User: The target is the chemotaxis protein CheX from Planctomycetota, possibly one domain of it.

Target sequence: MTIDEQTLQQVVSDVCTGMLGLELEPSEHSGCDESDALSAVIRISGDWDSLIQVLTPRRTAVAIASNMFAMSEEELSEAEIRDAVGEIVNMVGGNLKGIVEGDSALSLPCVGECVGAAPFDSTFNGLMVSNRCQGDPLIVRVLDRTVYT

Starting minibinder, 91 residues: SKFEKWALVLSSYYVNFPNFLTIFKLISAAEKRKGSELAEERIEFFEEKKKEIKNKLLELVEEVNELAEKLGFPFINFDEEEAIEYYRSLQ

Predicted complex (target, then binder):
Amino acid sequence: MTIDEQTLQQVVSDVCTGMLGLELEPSEHSGCDESDALSAVIRISGDWDSLIQVLTPRRTAVAIASNMFAMSEEELSEAEIRDAVGEIVNMVGGNLKGIVEGDSALSLPCVGECVGAAPFDSTFNGLMVSNRCQGDPLIVRVLDRTVYT
Amino acid sequence: SKFEKWALVLSSYYVNFPNFLTIFKLISAAEKRKGSELAEERIEFFEEKKKEIKNKLLELVEEVNELAEKLGFPFINFDEEEAIEYYRSLQ
């Protein structure tokens, strides 16, 4: 079975709305404010080898963390903010691993500040879905591992 | 095949078990803010989700073990108190 855009969107919805109770709306937003963004990445390796990336402006990560941890934005530390996005990529990665056939393993998630325009690289050969989560952008994409080696 | 089905169901167990731990973590975090309207709503939502995941895990254990018996493979188990103790030991 191959992962397509509809499947990826359903997985993102199952995680964000179904599991975490976050508001999620599909978006056709073509631009991304990356000047202050977080990127959470997890790797699936084995018979299918890919990187799963959740990319958000910081404001989205803050809104998500505030909701997930029941904390005001003033109470949040950098650890909670990063952890929130890391949990999302972990759940998305886990669901995608469960869908793909064959023997595969997940890495631990890695969360960091996004630099550059890598999400919109014209050589990208994977899947991407764009949403608003808690009212602000959330992008999820599945990356061919050769794009980021 | 029975082996392929066993592997698929077991993979589903390993997806759902970390999710159970994450939901418990989120409940624990919200309980530290007890009294706030947001914390009360989050606890209510996540408690229901935890129950759903627990029930799913128990179903998966039963299905995995049924197939494992036929294949001669080891059994698995899920116990909520053990899972919570495991989570707490990692803190």
């Amino acid at each position: 079975m191959t992962i397509d855009e509809q499947t990826l969107q359903q997985v993102v919805s199952d995680v964000c709305t179904g599991m975490l109770g976050l508001e999620l709306e599909p978006s056709e937003h073509s631009g991304c404010d990356e000047s202050d963004a977080l990127s959470a990445v997890i790797r699936i390796s084995g018979d299918w080898d890919s990187l799963i990336q959740v990319l958000t402006p910081r404001r989205t990560a803050v809104a998500i963390a505030s909701n997930m941890f029941a904390m005001s934005e003033e109470e949040l530390s950098e650890a909670e903010i990063r952890d929130a996005v890391g949990e999302i990529v972990n759940m998305v990665g886990g669901n995608l691993k469960g869908i793909v056939e064959g023997d595969s393993a997940l890495s631990l998630p890695c969360v960091g500040e996004c630099v550059g325009a890598a999400p919109f690289d014209s050589t990208f050969n994977g899947l991407m879905v764009s949403n608003r989560c808690q009212g602000d952008p959330l992008i999820v994409r599945v990356l061919d591992r050769t794009v980021y080696t | 095949s029975k082996f392929e089905k066993w592997a698929l169901v077991l993979s589903s167990y390993y997806v759902n078990f970390p999710n159970f731990l994450t939901i418990f973590k989120l409940i624990s975090a919200a309980e530290k803010r007890k009294g706030s309207e947001l914390a009360e709503e989050r606890i209510e939502f996540f408690e229901e989700k935890k129950k759903e995941i627990k029930n799913k895990l128990l179903e998966l254990v039963e299905e995995v073990n049924e197939l494992a018996e036929k294949l001669g493979f080891p059994f698995i188990n899920f116990d909520e108190e053990e899972a919570i103790e495991y989570y707490r030991s990692l803190q």

Where does the binder sit?

Expert: Its first two helices cover a mostly helical site, including the target's hydrophobic Met19, Leu20, Met68, Phe69 and Met91 and acidic Glu75, Asp83 and Glu87. All structures and binding effects here are computed, not measured.

User: The first step is L8K. Binder Leu8, in helix 1, has no stable target contact. Should this substitution go into affinity maturation?

Expert: Yes; it is predicted to boost binding and becomes the running best. Lys8 has no stable contact either, so contacts don't explain the gain. Lysine may suit a solvent-facing position better.

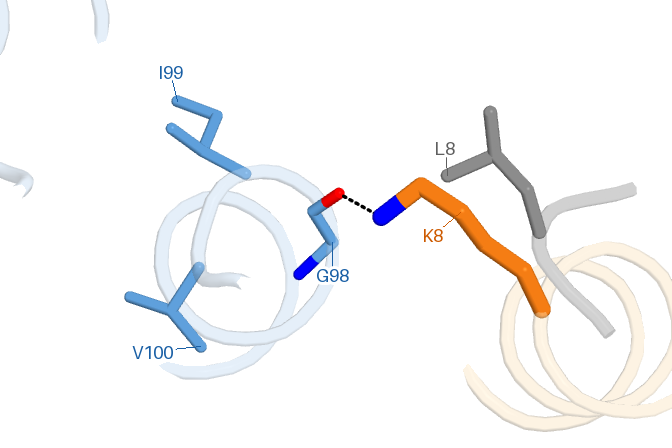
L8K near target Gly98, Ile99 and Val100, with the old side chain gray, the new one orange and target residues blue. In every panel, a dashed line is a polar contact in that particular model; the text goes by what most predictions agree on, which may be fewer bonds.

User: Binder Arg33 (helix 1) forms a salt bridge with target Glu75. Binder Arg42 (helix 2) hydrogen-bonds to target Asn67 and the Leu20 backbone, and touches Ala70. Does R33W+R42Y sacrifice binding strength?

Expert: Yes, predicted strength falls sharply, and no reliable pose emerges. Aromatic rings probably cannot replace the arginines' polar contacts, though the two effects aren't separable.

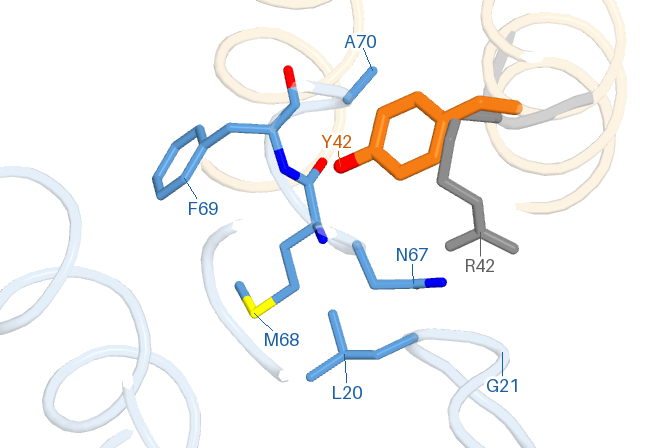
R42Y, overlaid on the earlier pose, near target Leu20, Asn67 and Ala70.

User: In binder helix 2, Leu38 rests against target Ala70, and Phe45 covers target Met19, Leu20 and Gly21. Does L38Q+F45I bind less or more avidly than the running best?

Expert: Far less avidly, by prediction. Its placement is uncertain; either substitution could weaken hydrophobic packing.

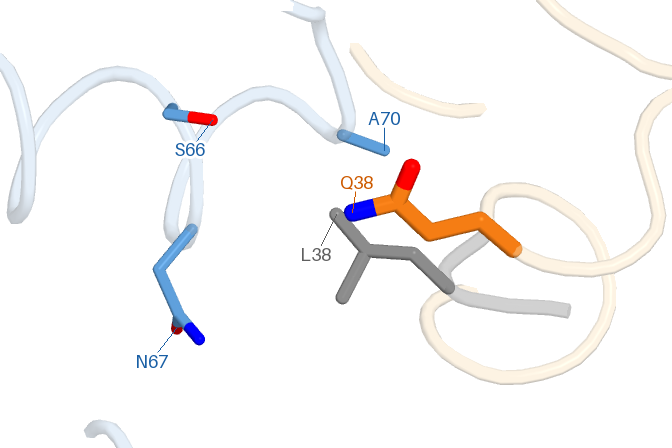
L38Q beside target Ser66, Asn67 and Ala70.

User: Binder Phe46, in helix 2, touches target Leu20. Should F46P go forward?

Expert: No; it is predicted to undermine binding severely, leaving no dependable pose. Proline removes the aromatic ring and probably disrupts the helix.

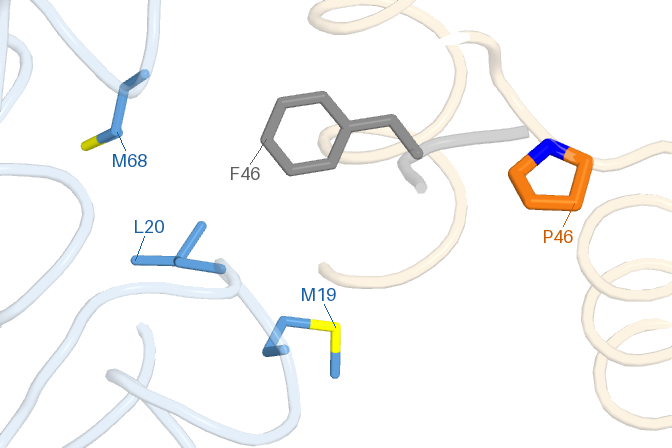
F46P, overlaid on the earlier pose, near target Met19, Leu20 and Met68.

User: R33D+R42Y replaces the binder arginines that reach target Glu75, Leu20, Asn67 and Ala70. Does it cost strength?

Expert: Yes, the computed loss is large and the pose unresolved. Binder Asp33 might repel target Glu75, but both variants at position 33 so far carry R42Y, which could alone account for the losses.

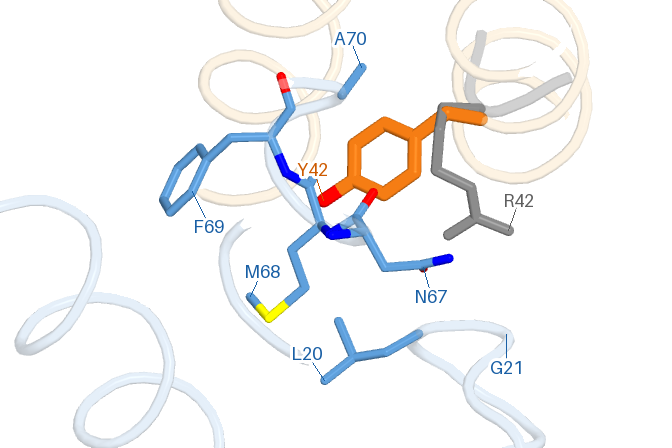
R42Y from this pair, overlaid on the earlier pose, near target Leu20 and Asn67.

User: Binder Thr22, in helix 1, hydrogen-bonds to target Glu87 and nestles against it and Met91. Binder Phe73, in a loop, has no lasting target contact. Is T22S+F73L less or more avid?

Expert: Much less avid in the model. Ser22 keeps the hydrogen bond but loses the packing, and binder Asn19 leaves target Met91. Threonine's methyl group probably matters, although F73L could affect the fold.

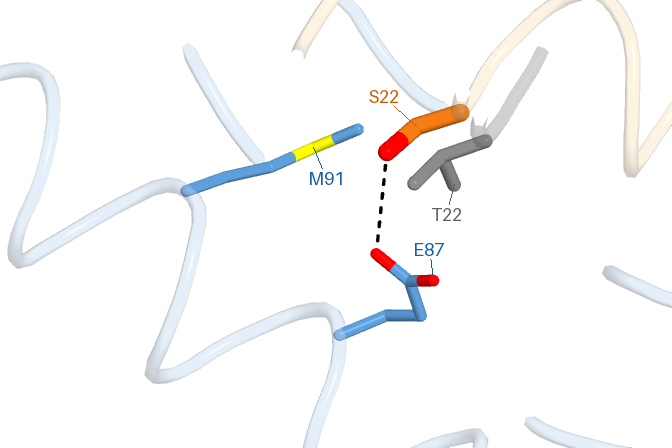
T22S beside target Glu87 and Met91.

User: Binder Leu26, in helix 1, lies against target Met68 and Phe69. Does L26T belong in affinity maturation?

Expert: No; predicted binding suffers greatly, with no trustworthy pose. Threonine is probably too short and polar for this hydrophobic patch.

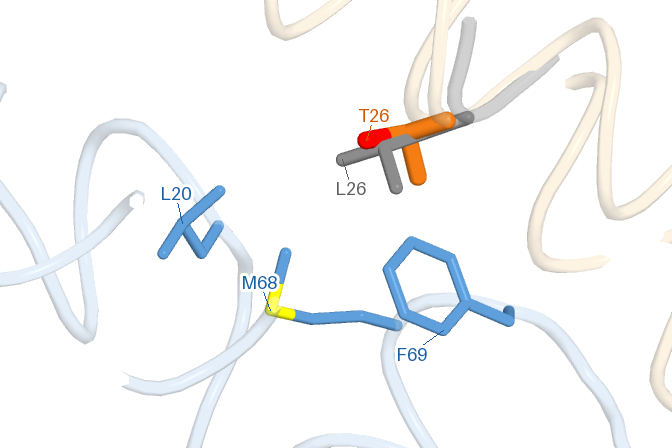
L26T near target Leu20, Met68 and Phe69.

User: Binder Lys25, in helix 1, touches target Phe69 and forms salt bridges with target Asp83 and Glu87. Does K25N sacrifice strength?

Expert: Yes, much of the predicted strength goes. Asn25 holds no steady contact, binder Ala29 leaves target Phe69, and binder Arg42 loses its hydrogen bond to target Asn67. The acidic pair apparently needs lysine's reach and charge.

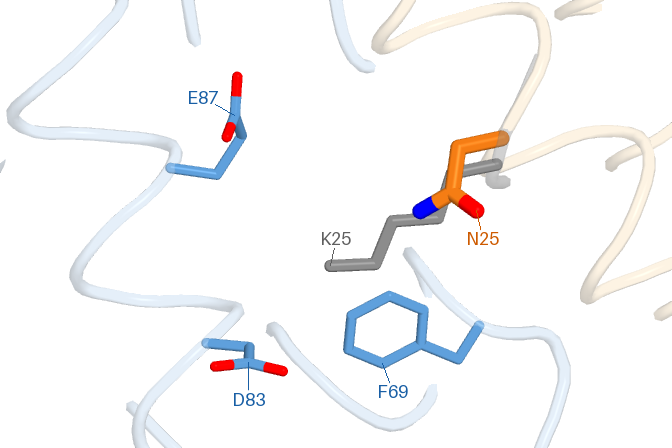
K25N near target Phe69, Asp83 and Glu87.

User: In binder helix 1, Asn19 touches target Met91, while Leu26 meets target Met68 and Phe69. How avidly does N19Q+L26A bind compared with the running best?

Expert: Far less avidly, the model suggests. Gln19 only grazes target Met19 and Asn95, and Ala26 scarcely reaches target Met68. Lost packing at either position could be responsible.

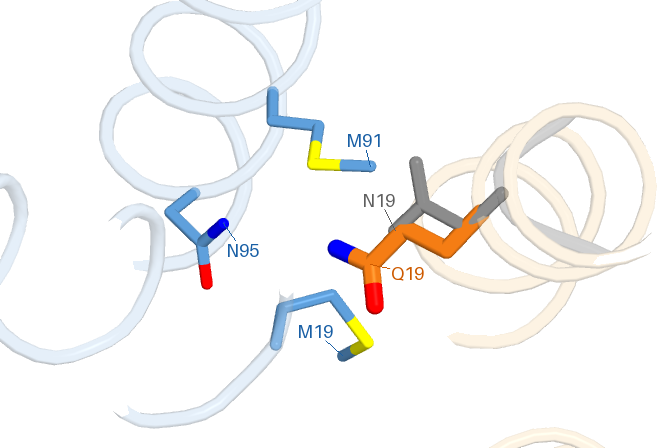
N19Q near target Met19, Met91 and Asn95.

User: Binder Lys8 has no stable partner, while Arg42 engages target Leu20, Asn67 and Ala70. Should K8Q+R42T go forward?

Expert: No; it is expected to weaken binding greatly, and no clear pose emerges. Threonine probably cannot reach arginine's hydrogen-bond partners, though losing Lys8 may contribute.

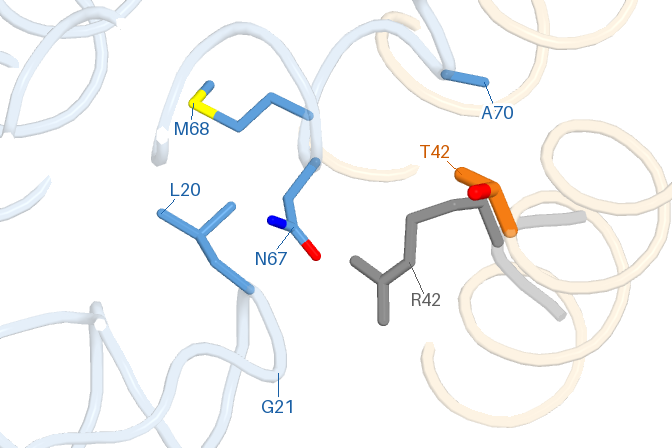
R42T near target Leu20, Asn67 and Ala70.

User: F45P replaces the binder ring covering target Met19, Leu20 and Gly21. Does it give up strength?

Expert: Yes, a great deal in the prediction, and the binder's placement is unclear. Proline likely both removes packing and distorts helix 2.

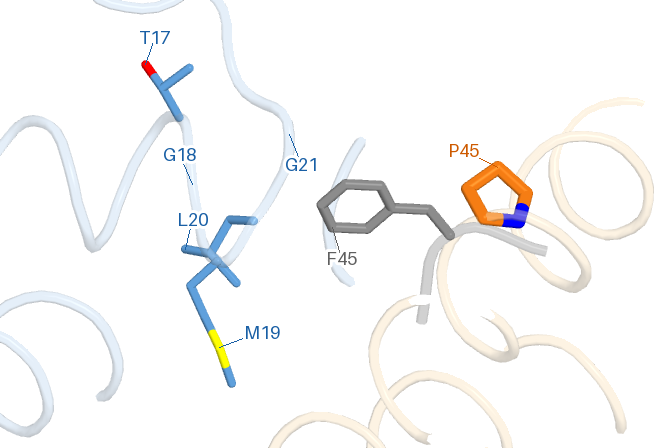
F45P beside target Met19, Leu20 and Gly21.

User: Binder Ser11, in helix 1, hydrogen-bonds to target Lys97. Does S11Q bind less or more avidly?

Expert: About equally avidly, by prediction, so the running best keeps serine. Gln11 hydrogen-bonds to the backbone of target Lys97 and leans against that residue, apparently an even trade.

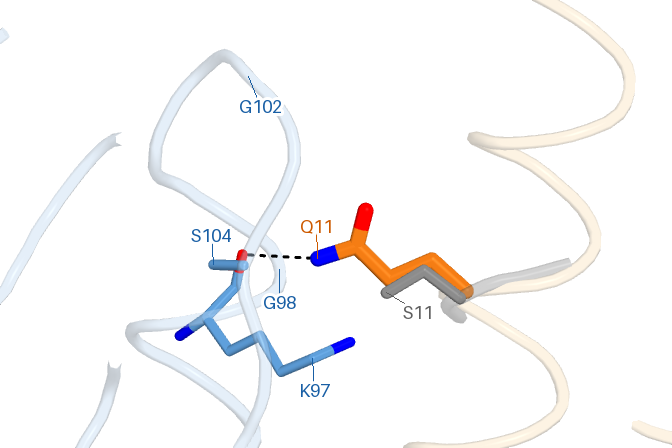
S11Q near target Lys97, Gly98, Gly102 and Ser104.

User: Binder Ala30, in helix 1, just brushes target Phe69 and Ala70. Should A30L enter affinity maturation?

Expert: No; modelled binding drops steeply. Leu30 does pack against both residues, but binder Arg42 loses its packing against target Asn67. The added bulk may disturb the neighbouring fit.

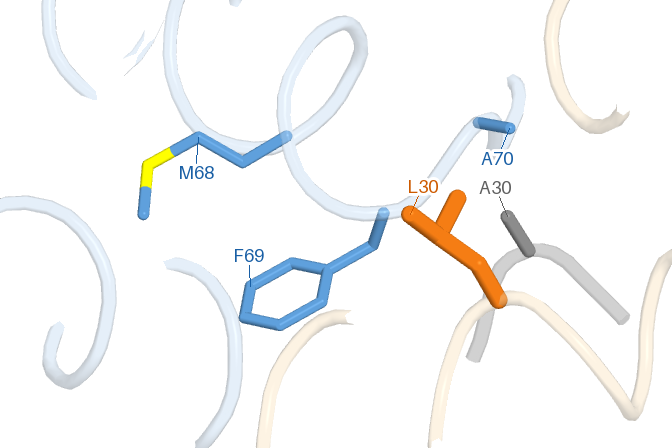
A30L beside target Met68, Phe69 and Ala70.

User: In binder helix 2, Arg42 contacts target Leu20, Asn67 and Ala70, and Ile53 touches target Met19. Does R42K+I53L sacrifice strength?

Expert: No, predicted strength improves, and both join L8K in the running best. Lys42 keeps the hydrogen bonds to target Asn67 and the Leu20 backbone but lets go of Ala70; Leu53 still touches target Met19. Lysine may fit more comfortably, or leucine may favor the helix, but neither can be credited alone.

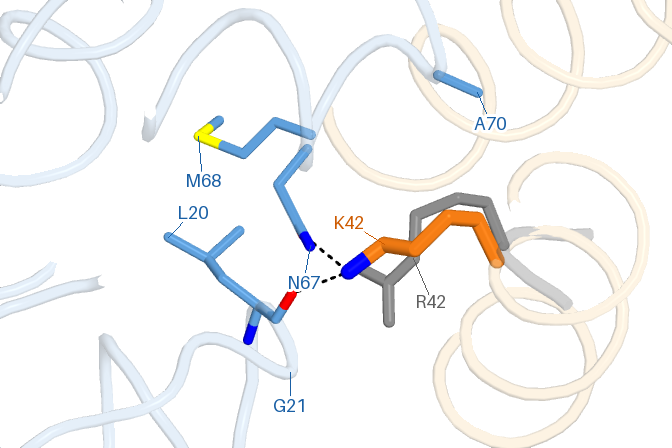
R42K near target Leu20, Asn67 and Ala70.

User: Binder Thr22 contacts target Glu87 and Met91, and binder Lys49, in helix 2, hydrogen-bonds to the target's Gly18 backbone. Is T22S+K49N less or more avid than the new running best?

Expert: Much less avid, as computed. Ser22 keeps only its hydrogen bond to target Glu87, while Asn49 bonds to the target's Gly18 and Met19 backbone. Binder Asn19 shifts from target Met91 to Met19, and binder Ala29 leaves target Phe69. Both T22S variants lose Met91 packing, suggesting a shared cause, though neither isolates it.

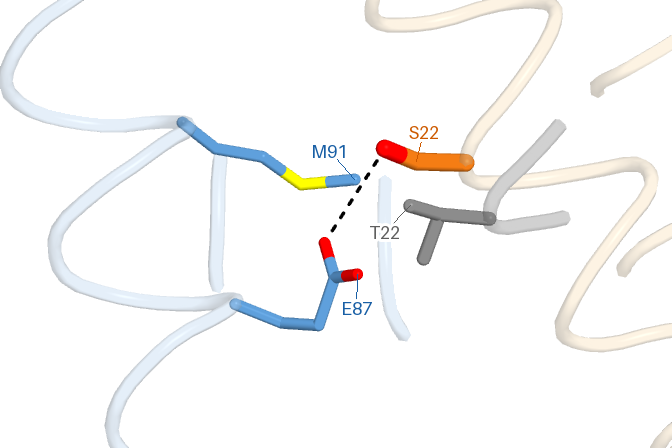
T22S from this pair, beside target Glu87 and Met91.

User: Binder Leu26 meets target Met68 and Phe69, and binder Lys42 bonds to target Leu20 and Asn67. Should L26M+K42I go forward?

Expert: No; it is predicted to undermine binding badly, with no settled pose. Isoleucine's side chain cannot donate hydrogen bonds, and flexible methionine may pack less snugly.

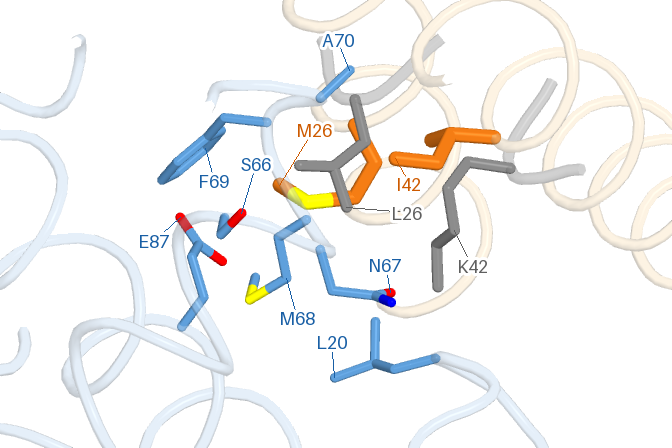
L26M+K42I near target Leu20, Asn67, Met68 and Phe69.

User: Binder Lys49 bonds to the target's Gly18 backbone, and binder Leu53 touches target Met19. Does K49E+L53Y cost strength?

Expert: Yes, computed strength falls heavily, and the pose is unreliable. Glutamate cannot donate a hydrogen bond to a backbone carbonyl, and tyrosine may crowd target Met19; either could explain it.

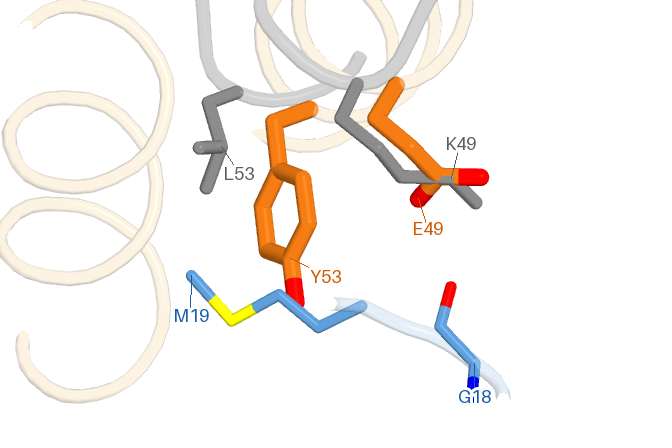
K49E+L53Y beside target Gly18 and Met19.

User: Binder Arg33 touches target Met71 and pairs with Glu75, while binder Lys42 bonds to target Leu20 and Asn67. Does R33P+K42R bind less or more avidly?

Expert: Far less avidly, by prediction. Pro33 merely skims target Ala70. Arg42 keeps lysine's contacts and adds target Ala70 and the Asn67 backbone. Binder Asn19 gains target Met19, while binder Ser11 loses its bond to target Lys97. Since earlier designs accommodate Arg42, the likelier cause is proline removing the salt bridge and straining helix 1.

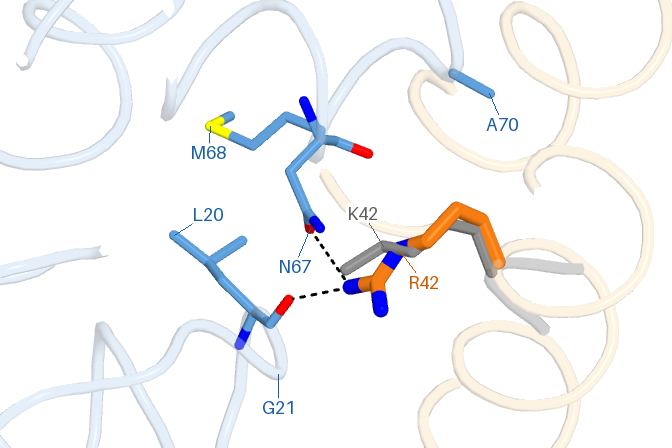
K42R near target Leu20, Asn67 and Ala70.

User: Which design is best overall?

Expert: L8K+R42K+I53L, predicted to bind far better than the start, with a confidently modelled interface.

Its sequence: SKFEKWAKVLSSYYVNFPNFLTIFKLISAAEKRKGSELAEEKIEFFEEKKKELKNKLLELVEEVNELAEKLGFPFINFDEEEAIEYYRSLQ

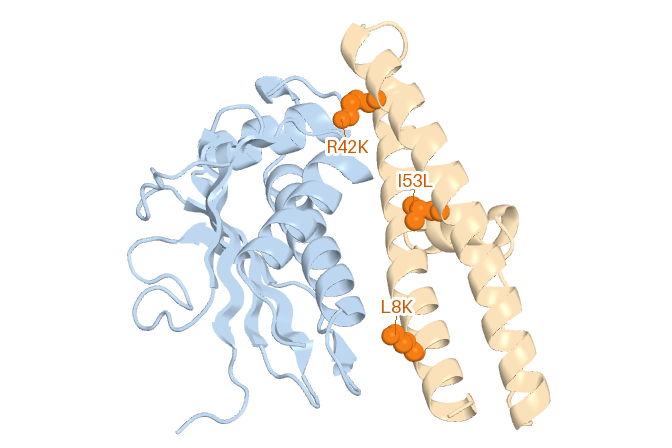
The final complex, target pale blue and binder pale orange, with side chains changed by L8K+R42K+I53L as orange spheres.

User: What does this target want from a binder?

Expert: The predictions favor hydrophobic packing bordered by long, positively charged side chains. Single substitutions support binder Leu26 against target Met68 and Phe69, binder Phe45 and Phe46 around target Leu20, and binder Lys25 at target Asp83 and Glu87. They also favor lysine over leucine at binder position 8, while position 11 accepts serine or glutamine.

Paired substitutions suggest, less firmly, keeping binder Thr22 at target Glu87 and Met91, binder Arg33 at target Glu75, and binder Leu53 on target Met19. At binder positions 42 and 49, they favor long hydrogen-bond donors such as lysine that reach the target backbone.

The predictions argue against proline in the interface helices, shortening the main packing side chains, and a bulky leucine at binder position 30, where extra contact comes with much weaker modelled binding.